# Reading a nanobody interface on an SMI1/KNR4 family protein

The surface this nanobody covers is made mostly of loops, with a few helix and strand residues, and mixes aromatic, aliphatic and charged side chains. It belongs to an SMI1/KNR4 family protein from Flavobacteriaceae, possibly one domain of the full protein. Every structure and every effect on binding described here comes from calculation, not experiment.

Target: MKYDLELSILNQVEDKTDKSNLRKKLSESDLNQLRLNHSGISEEYLTYLKEIGSGSFKESQFKVQDYLFDLSELGLEDIYELKDEIKFFGDNFAGDLAGFDFEKNPSEVIEFWHDDGTIYETGKSFKEYIGEKIGIE

Starting nanobody: QVQLVQSGGGLVQAGGSLRLSCAASVRLDDLLSVGWYRQAPGKQRELVADIIGEGFKIYADSGKGRFTISRDNAKNTVYLQMNRLKPEDTAVYYCHAKERPSRESEAWGQGTQVTVSS

Predicted complex (target, then binder):
């Protein structure tokens, strides 16, 4: 598995009694639907969904969705003027969204910071990014 | 289908406070978003506050600085704390949730009346 180290860390550090750590692994059929819906989607993100699964980890420190969303699909376009090519896969407990910019580089994680509304280009692949959130240095 | 059951609301004098509650039939962790809308007589339904994911909070300008949205995952409940209420806040308040980014995943609470007297 590509995420063996990340799973090992989660198994070591997570509270086994906290149900927020329950995750749902996606089937290949589910992953193929995501590929059809989002041309150029990060394969590292899809492999994560298969091996670790969608949901929160480390007692709600971070949440990864099994779909991508933009704010216009939620009816929030009058509040935030983000282009439709920015799609989010998750969020942290501090209120920042994490996602991809499909126009610029869909393989790189970007963050949308709640406090100042900044799009921050992390320079990291999904695996690098999520590994740091899980605790890989 | 997600079920949303609201409580709270009522009559309060201007400057007062109210807390609205909305209990979901599913874990809040399973929702993309959960929040509050309101509709005054003769007006369109408008966003008040929303939570995306675990804690990305959004407030409409009308209640910014006075209203606070929060969630209690253990109780599958979202709250709207409304302080320094004005007569202009008089409306029916609706809990709203989406499981996924599609119209078919929308769920609405039954609505609760908030009336702010001068």
């Amino acid at each position: 598995m590509k995420y063996d180290l990340e799973l090992s860390i989660l198994n070591q550090v997570e509270d086994k009694t906290d149900k927020s750590n329950l995750r749902k692994k996606l089937s290949e059929s589910d992953l193929n639907q995501l590929r059809l819906n989002h041309s150029g989607i990060s394969e590292e993100y899809l492999t994560y969904l298969k091996e670790i699964g969608s949901g929160s980890f480390k007692e709600s420190q971070f949440k990864v969705q099994d779909y991508l969303f933009d704010l216009s699909e939620l009816g929030l376009e009058d509040i935030y003027e983000l282009k439709d090519e920015i799609k989010f896969f998750g969020d942290n407990f501090a209120g920042d969204l994490a996602g991809f910019d499909f126009e610029k580089n869909p393989s790189e994680v970007i963050e949308f910071w709640h406090d100042d509304g900044t799009i921050y280009e992390t320079g990291k692949s999904f695996k690098e990014y999520i590994g740091e959130k899980i605790g890989i240095e | 289908q997600v079920q949303l059951v609201q409580s709270g609301g009522g009559l309060v004098q201007a400057g007062g406070s109210l807390r609205l509650s909305c209990a979901a039939s599913v874990r809040l962790d399973d929702l993309l978003s959960v929040g509050w809308y309101r509709q005054a007589p003769g007006k369109q339904r408008e966003l008040v506050a929303d939570i995306i994911g675990e804690g990305f909070k959004i407030y409409a300008d009308s209640g910014k600085g006075r209203f606070t949205i929060s969630r209690d995952n253990a109780k599958n409940t979202v709250y709207l704390q409304m302080n320094r209420l004005k007569p202009e806040d008089t409306a029916v308040y609706y809990c709203h949730a989406k499981e996924r980014p599609s119209r078919e995943s929308e769920a609405w609470g039954q609505g609760t009346q908030v009336t702010v007297s001068s």

Numbering runs sequentially along each chain, not by an antibody scheme. Mutations are always in the binder, and each variant is compared with the running best, initially the starting nanobody.

## 1. The CDR2 glycines

What happens with G53->D and G55->A?

Prediction: A large loss. Both glycines originally graze target D91, and G55 also grazes target G95. The variant has no reliable pose. An aspartate beside D91 could be repelled, and either new side chain could crowd the loop.

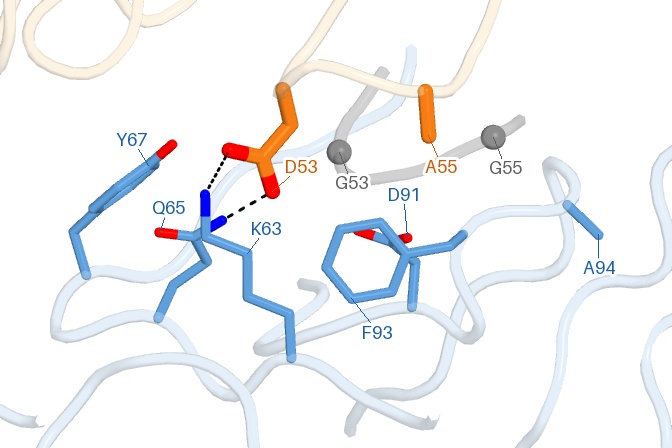
G53->D and G55->A near target K63, D91 and F93, with old side chains gray, new ones orange and target residues blue. These views use one predicted model apiece and draw its polar contacts as dashes; the discussion ignores those that don't recur across predictions.

## 2. Hydrophobic residues in CDR1 and CDR2

How do L31->F and I52->V fare?

Prediction: The calculation strongly disfavors them. Binder L31 only brushes target K63, whereas I52 rests against target F69, L74 and L76. No convincing complex emerges. Valine may underfill that greasy patch, or phenylalanine may fit poorly.

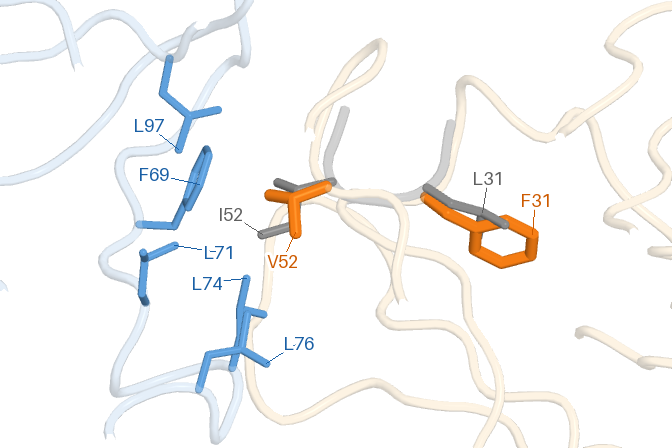
I52->V and L31->F, overlaid on the earlier pose, with target F69, L74 and L76.

## 3. Positions 32 and 58

What follows from L32->F and I58->L?

Prediction: The variant underperforms badly in silico. Binder L32 nestles against target Y67, F69 and L74, and I58 against target L76, I79 and Y80. The new pose is uncertain. Both mutations keep hydrophobic character, so shape may be the problem.

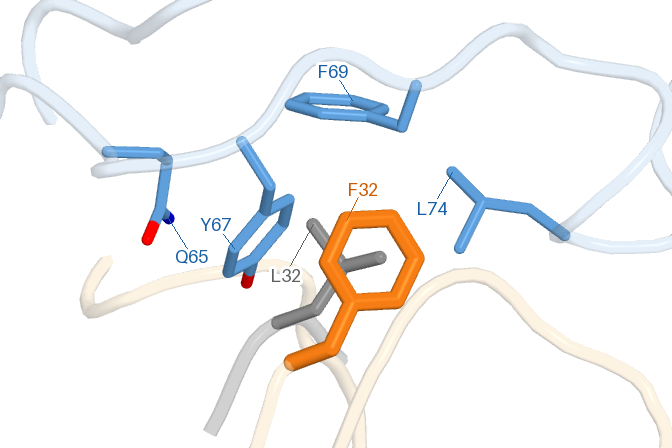
L32->F beside target Y67, F69 and L74.

## 4. Aspartates in CDR2

What do E54->D and F56->D do?

Prediction: They bring a steep loss, with no dependable pose. Binder E54 forms a salt bridge with target K63 and hydrogen-bonds to target S56 and, through backbone, D91. Binder F56 lies against target Y80, G95, L97, F112 and H114. Aspartate shortens the first residue's reach and puts charge on the second's largely nonpolar site, both plausible costs.

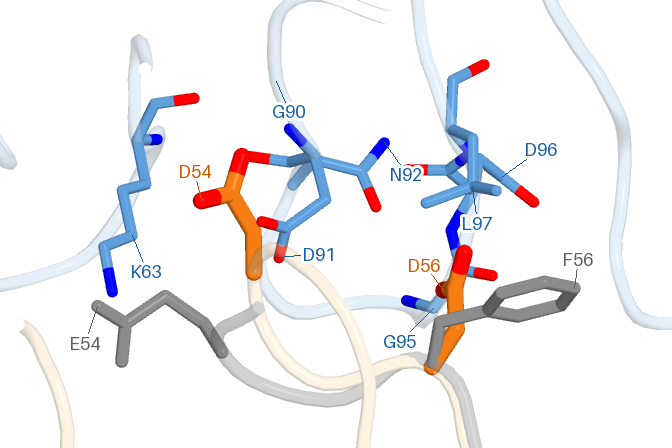
F56->D and E54->D, overlaid on the earlier pose, with target K63, D91, G95 and L97.

## 5. Charges in CDR2

What is the effect of E54->Q and K57->S?

Prediction: Essentially no change, and the running best stays. Glutamine gives up the salt bridge to target K63 but keeps the hydrogen bonds to target S56 and D91, adding one to the backbone of target S60. Binder position 57 skims target H114 either way. Negative charge at 54 appears dispensable.

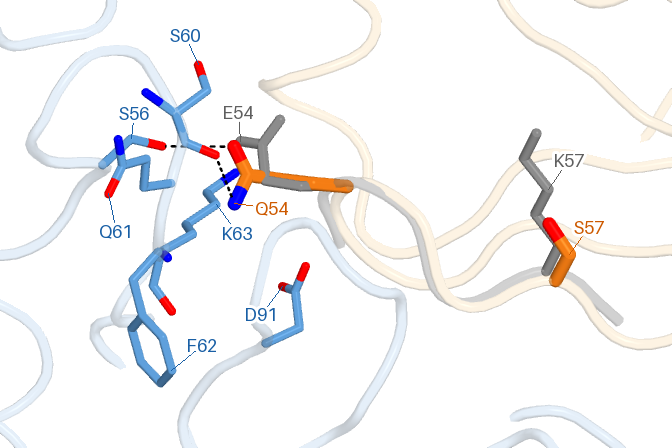
E54->Q and K57->S with target S56, S60, K63 and D91.

## 6. Two sites in CDR3

Where do K98->D and P101->W lead?

Prediction: To a large loss. Binder K98 donates a hydrogen bond to the backbone of target E73, and P101 sits against target Y67, F69 and E73. The variant cannot be placed confidently. Aspartate may repel E73, while tryptophan may overfill the proline's site.

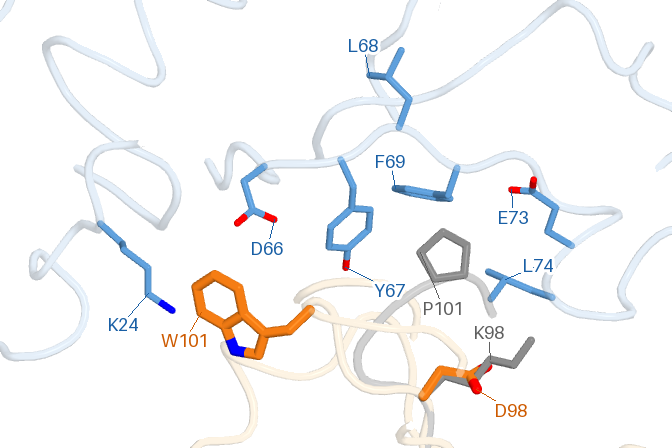
P101->W and K98->D, overlaid on the earlier pose, with target Y67, F69 and E73.

## 7. Two arginines

How does the calculation treat R27->I and R100->V?

Prediction: It disfavors the pair heavily and finds no reliable pose. Binder R27 hardly reaches target K19, but R100 forms a salt bridge with target D66 and leans on target Y67. Valine cannot pair with that acid, making position 100 the likelier cause.

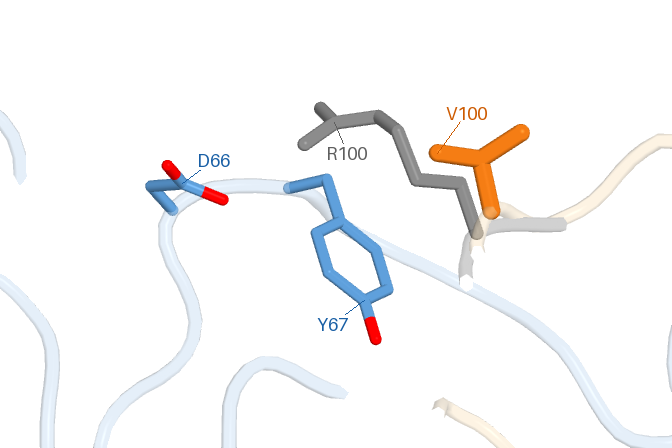
R100->V beside target D66 and Y67.

## 8. Positions 50 and 56

What comes of D50->T and F56->L?

Prediction: A gain, and this variant becomes the running best. Binder position 50 only grazes target L76, before and after. L56 keeps target G95, L97 and H114 but lets go of Y80 and F112.

Elsewhere, binder K98 gains a salt bridge to target E73, and E54 meets target S60 while losing its bridge to K63. Binder I52 and I58 lose target F69 and I79, respectively. Removing an acid near a leucine, or easing the fit at 56, might help, but neither mutation is isolated.

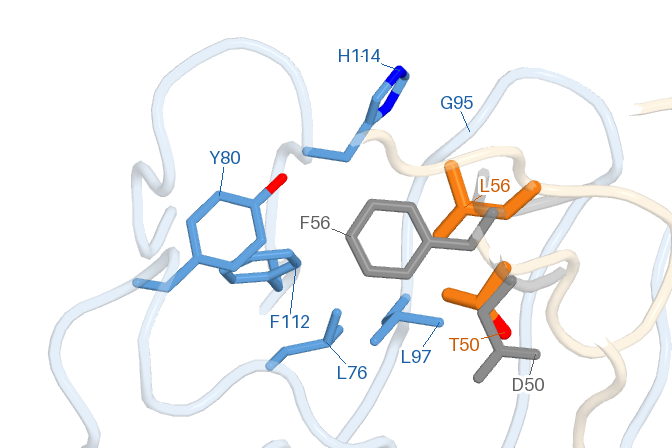
F56->L and D50->T with target L76, G95, L97 and H114.

## 9. Positions 54 and 55

What changes with E54->K and G55->D?

Prediction: The variant underperforms in silico. Lysine hydrogen-bonds to target S60, rests on F93 and keeps the backbone bond to D91, but loses target S56 and K63. Binder D55 makes no lasting contact where glycine brushed D91, and the K98 bridge to target E73 disappears. Positive charge may sit poorly near K63.

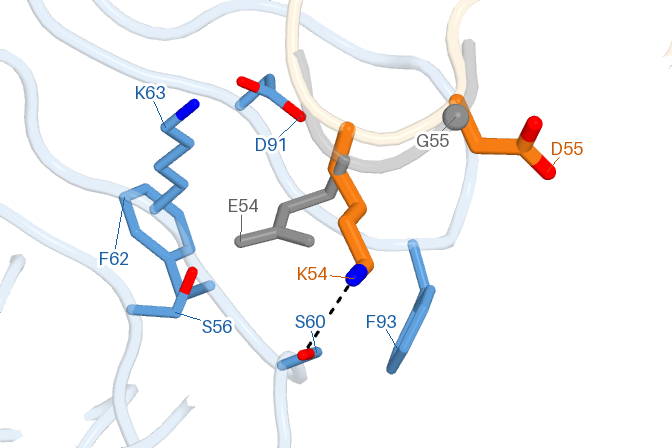
E54->K and G55->D with target S56, S60, K63, D91 and F93.

## 10. Positions 33 and 53

How do S33->N and G53->A compare?

Prediction: About level, so neither is carried forward. Binder S33 scarcely touches target L74, whereas asparagine packs against it and hydrogen-bonds to its backbone. Alanine at 53 remains peripheral, adding light touches to target K63 and Q65 alongside D91. The added contacts bring no evident benefit.

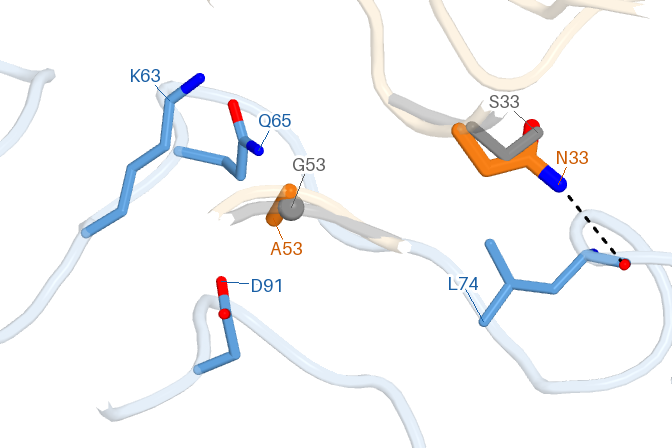
S33->N and G53->A with target K63, Q65, L74 and D91.

## 11. Neighbors in CDR2

What about G53->A with E54->N?

Prediction: The calculation disfavors this pairing. Alanine now presses on target D91. Asparagine rests on target F93, giving up glutamate's contacts with target S56, S60, K63 and D91, and binder K98 loses its salt bridge. Since alanine is tolerated in variant 10, the shorter reach at 54 is the stronger suspect.

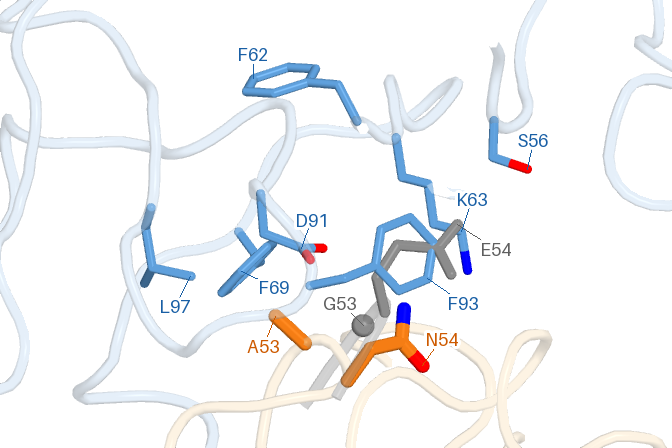
E54->N and G53->A with target S56, K63, D91 and F93.

## 12. Acids to amides

What results from D29->Q and E99->Q?

Prediction: The variant outperforms the running best in silico and replaces it. Binder position 29 keeps its backbone hydrogen bond to target K63. Q99 regains a backbone bond to target Y67, which E99 makes at the start but has since lost. Backbone bonds explain little about side chain choice, though shedding negative charge may suit this acid-rich surface.

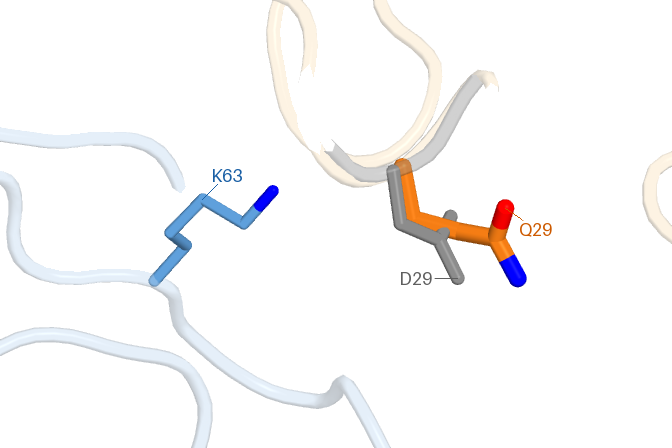
D29->Q beside target K63.

## 13. Positions 29 and 101

How do Q29->M and P101->I perform?

Prediction: They produce a large loss and no trustworthy pose. Binder Q29 contributes a backbone bond to target K63, which methionine could in principle keep. Isoleucine, however, lacks the ring that holds P101 against target Y67, F69 and E73, and may reshape CDR3.

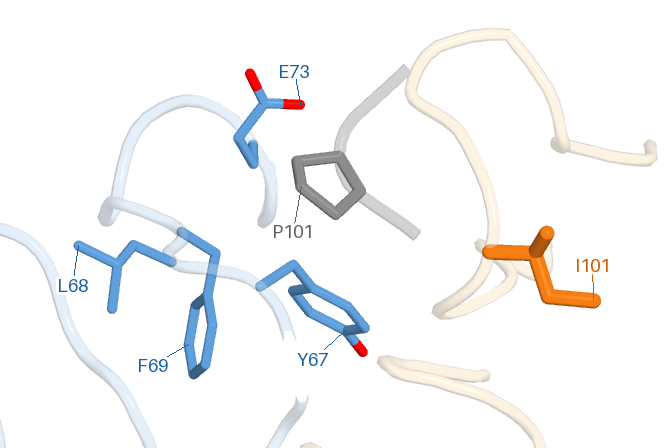
P101->I, overlaid on the earlier pose, with target Y67, F69 and E73.

## 14. Branched side chains

What do S33->I and G53->V bring?

Prediction: The calculation strongly disfavors them. Both original residues make only glancing contact, whereas I33 packs against target L74 and V53 against target F69, D91 and L97. Binder E54 recovers its bridge to target K63 but loses target S56, S60 and D91. The extra bulk may displace CDR2.

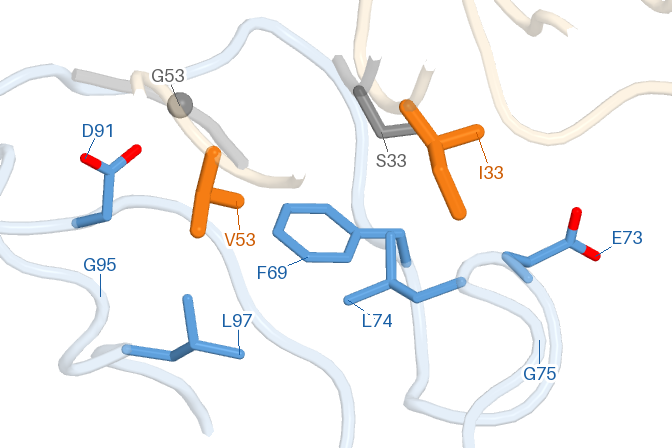
G53->V and S33->I with target F69, L74, D91 and L97.

## 15. Positions 29 and 56

What happens with Q29->D and L56->A?

Prediction: A large loss. Binder D29 merely brushes target K63, without the backbone bond. Alanine keeps target G95 but no longer reaches L97 or H114, and binder E54 shifts from target S56, S60 and D91 to F93. Position 56 probably needs hydrophobic bulk, though reverting 29 may contribute.

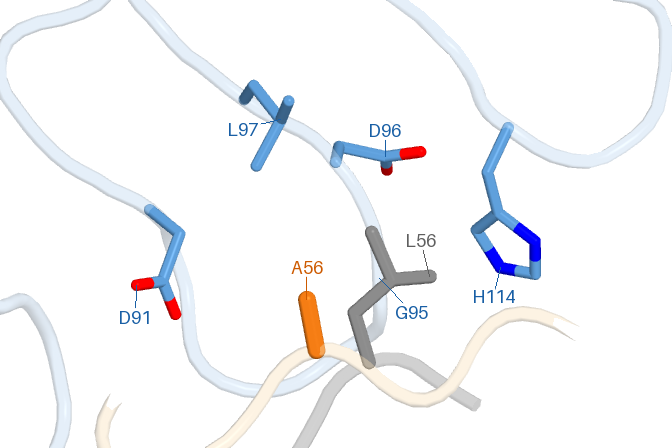
L56->A with target G95, L97 and H114.

## 16. Positions 58 and 101

How do I58->V and P101->F fare?

Prediction: The variant falls far behind in silico, with no confident placement. Valine may withdraw from target L76 and Y80, which binder I58 covers. Phenylalanine may be too large where P101 meets target Y67, F69 and E73.

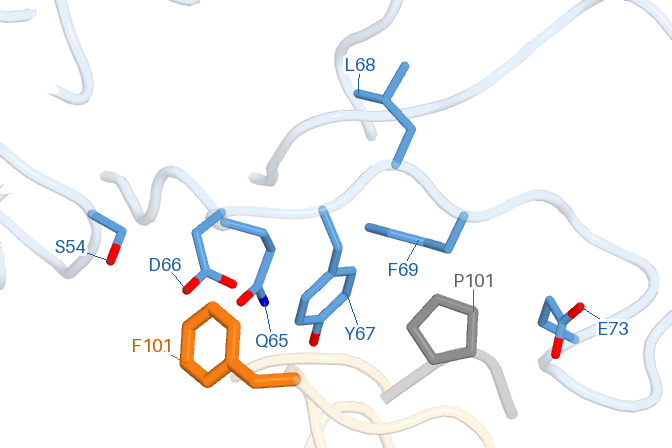
P101->F, overlaid on the earlier pose, with target Y67, F69 and E73.

## What the target wants

The overall best is variant 12, carrying D29->Q, D50->T, F56->L and E99->Q. It is predicted to be far better than the start, with moderate confidence in the modelled interface.

Final nanobody: QVQLVQSGGGLVQAGGSLRLSCAASVRLQDLLSVGWYRQAPGKQRELVATIIGEGLKIYADSGKGRFTISRDNAKNTVYLQMNRLKPEDTAVYYCHAKQRPSRESEAWGQGTQVTVSS

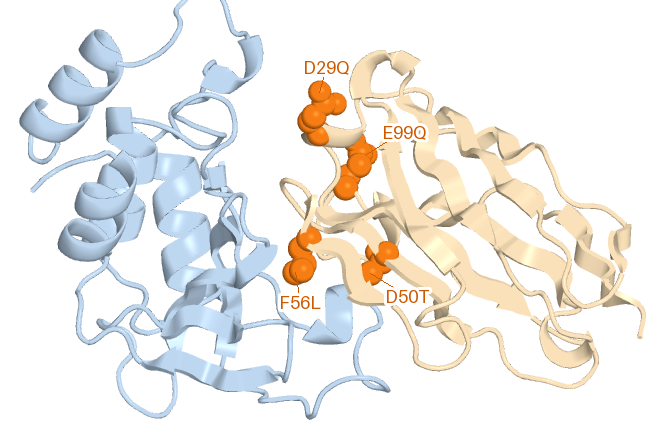
The final complex, target pale blue and binder pale orange, with side chains that differ from the start as orange spheres.

The predictions favor aliphatic binder residues on the target's hydrophobic surface: L32 against Y67, F69 and L74, I52 against L74, L56 against G95, L97 and H114, and I58 against L76 and Y80. In CDR3, they favor K98 and R100 opposite target E73 and D66, and proline at 101. Binder position 54 suits glutamate or glutamine, long enough to hydrogen-bond to target S56. Glutamines at 29 and 99 are favored together, with backbone bonds to target K63 and Y67.

Because mutations come in pairs, individual preferences remain inferences. The predictions argue against anything larger than alanine at binder position 53, replacing G55 or P101, shortening 54 or reversing its charge, and placing a tiny or acidic residue at 56.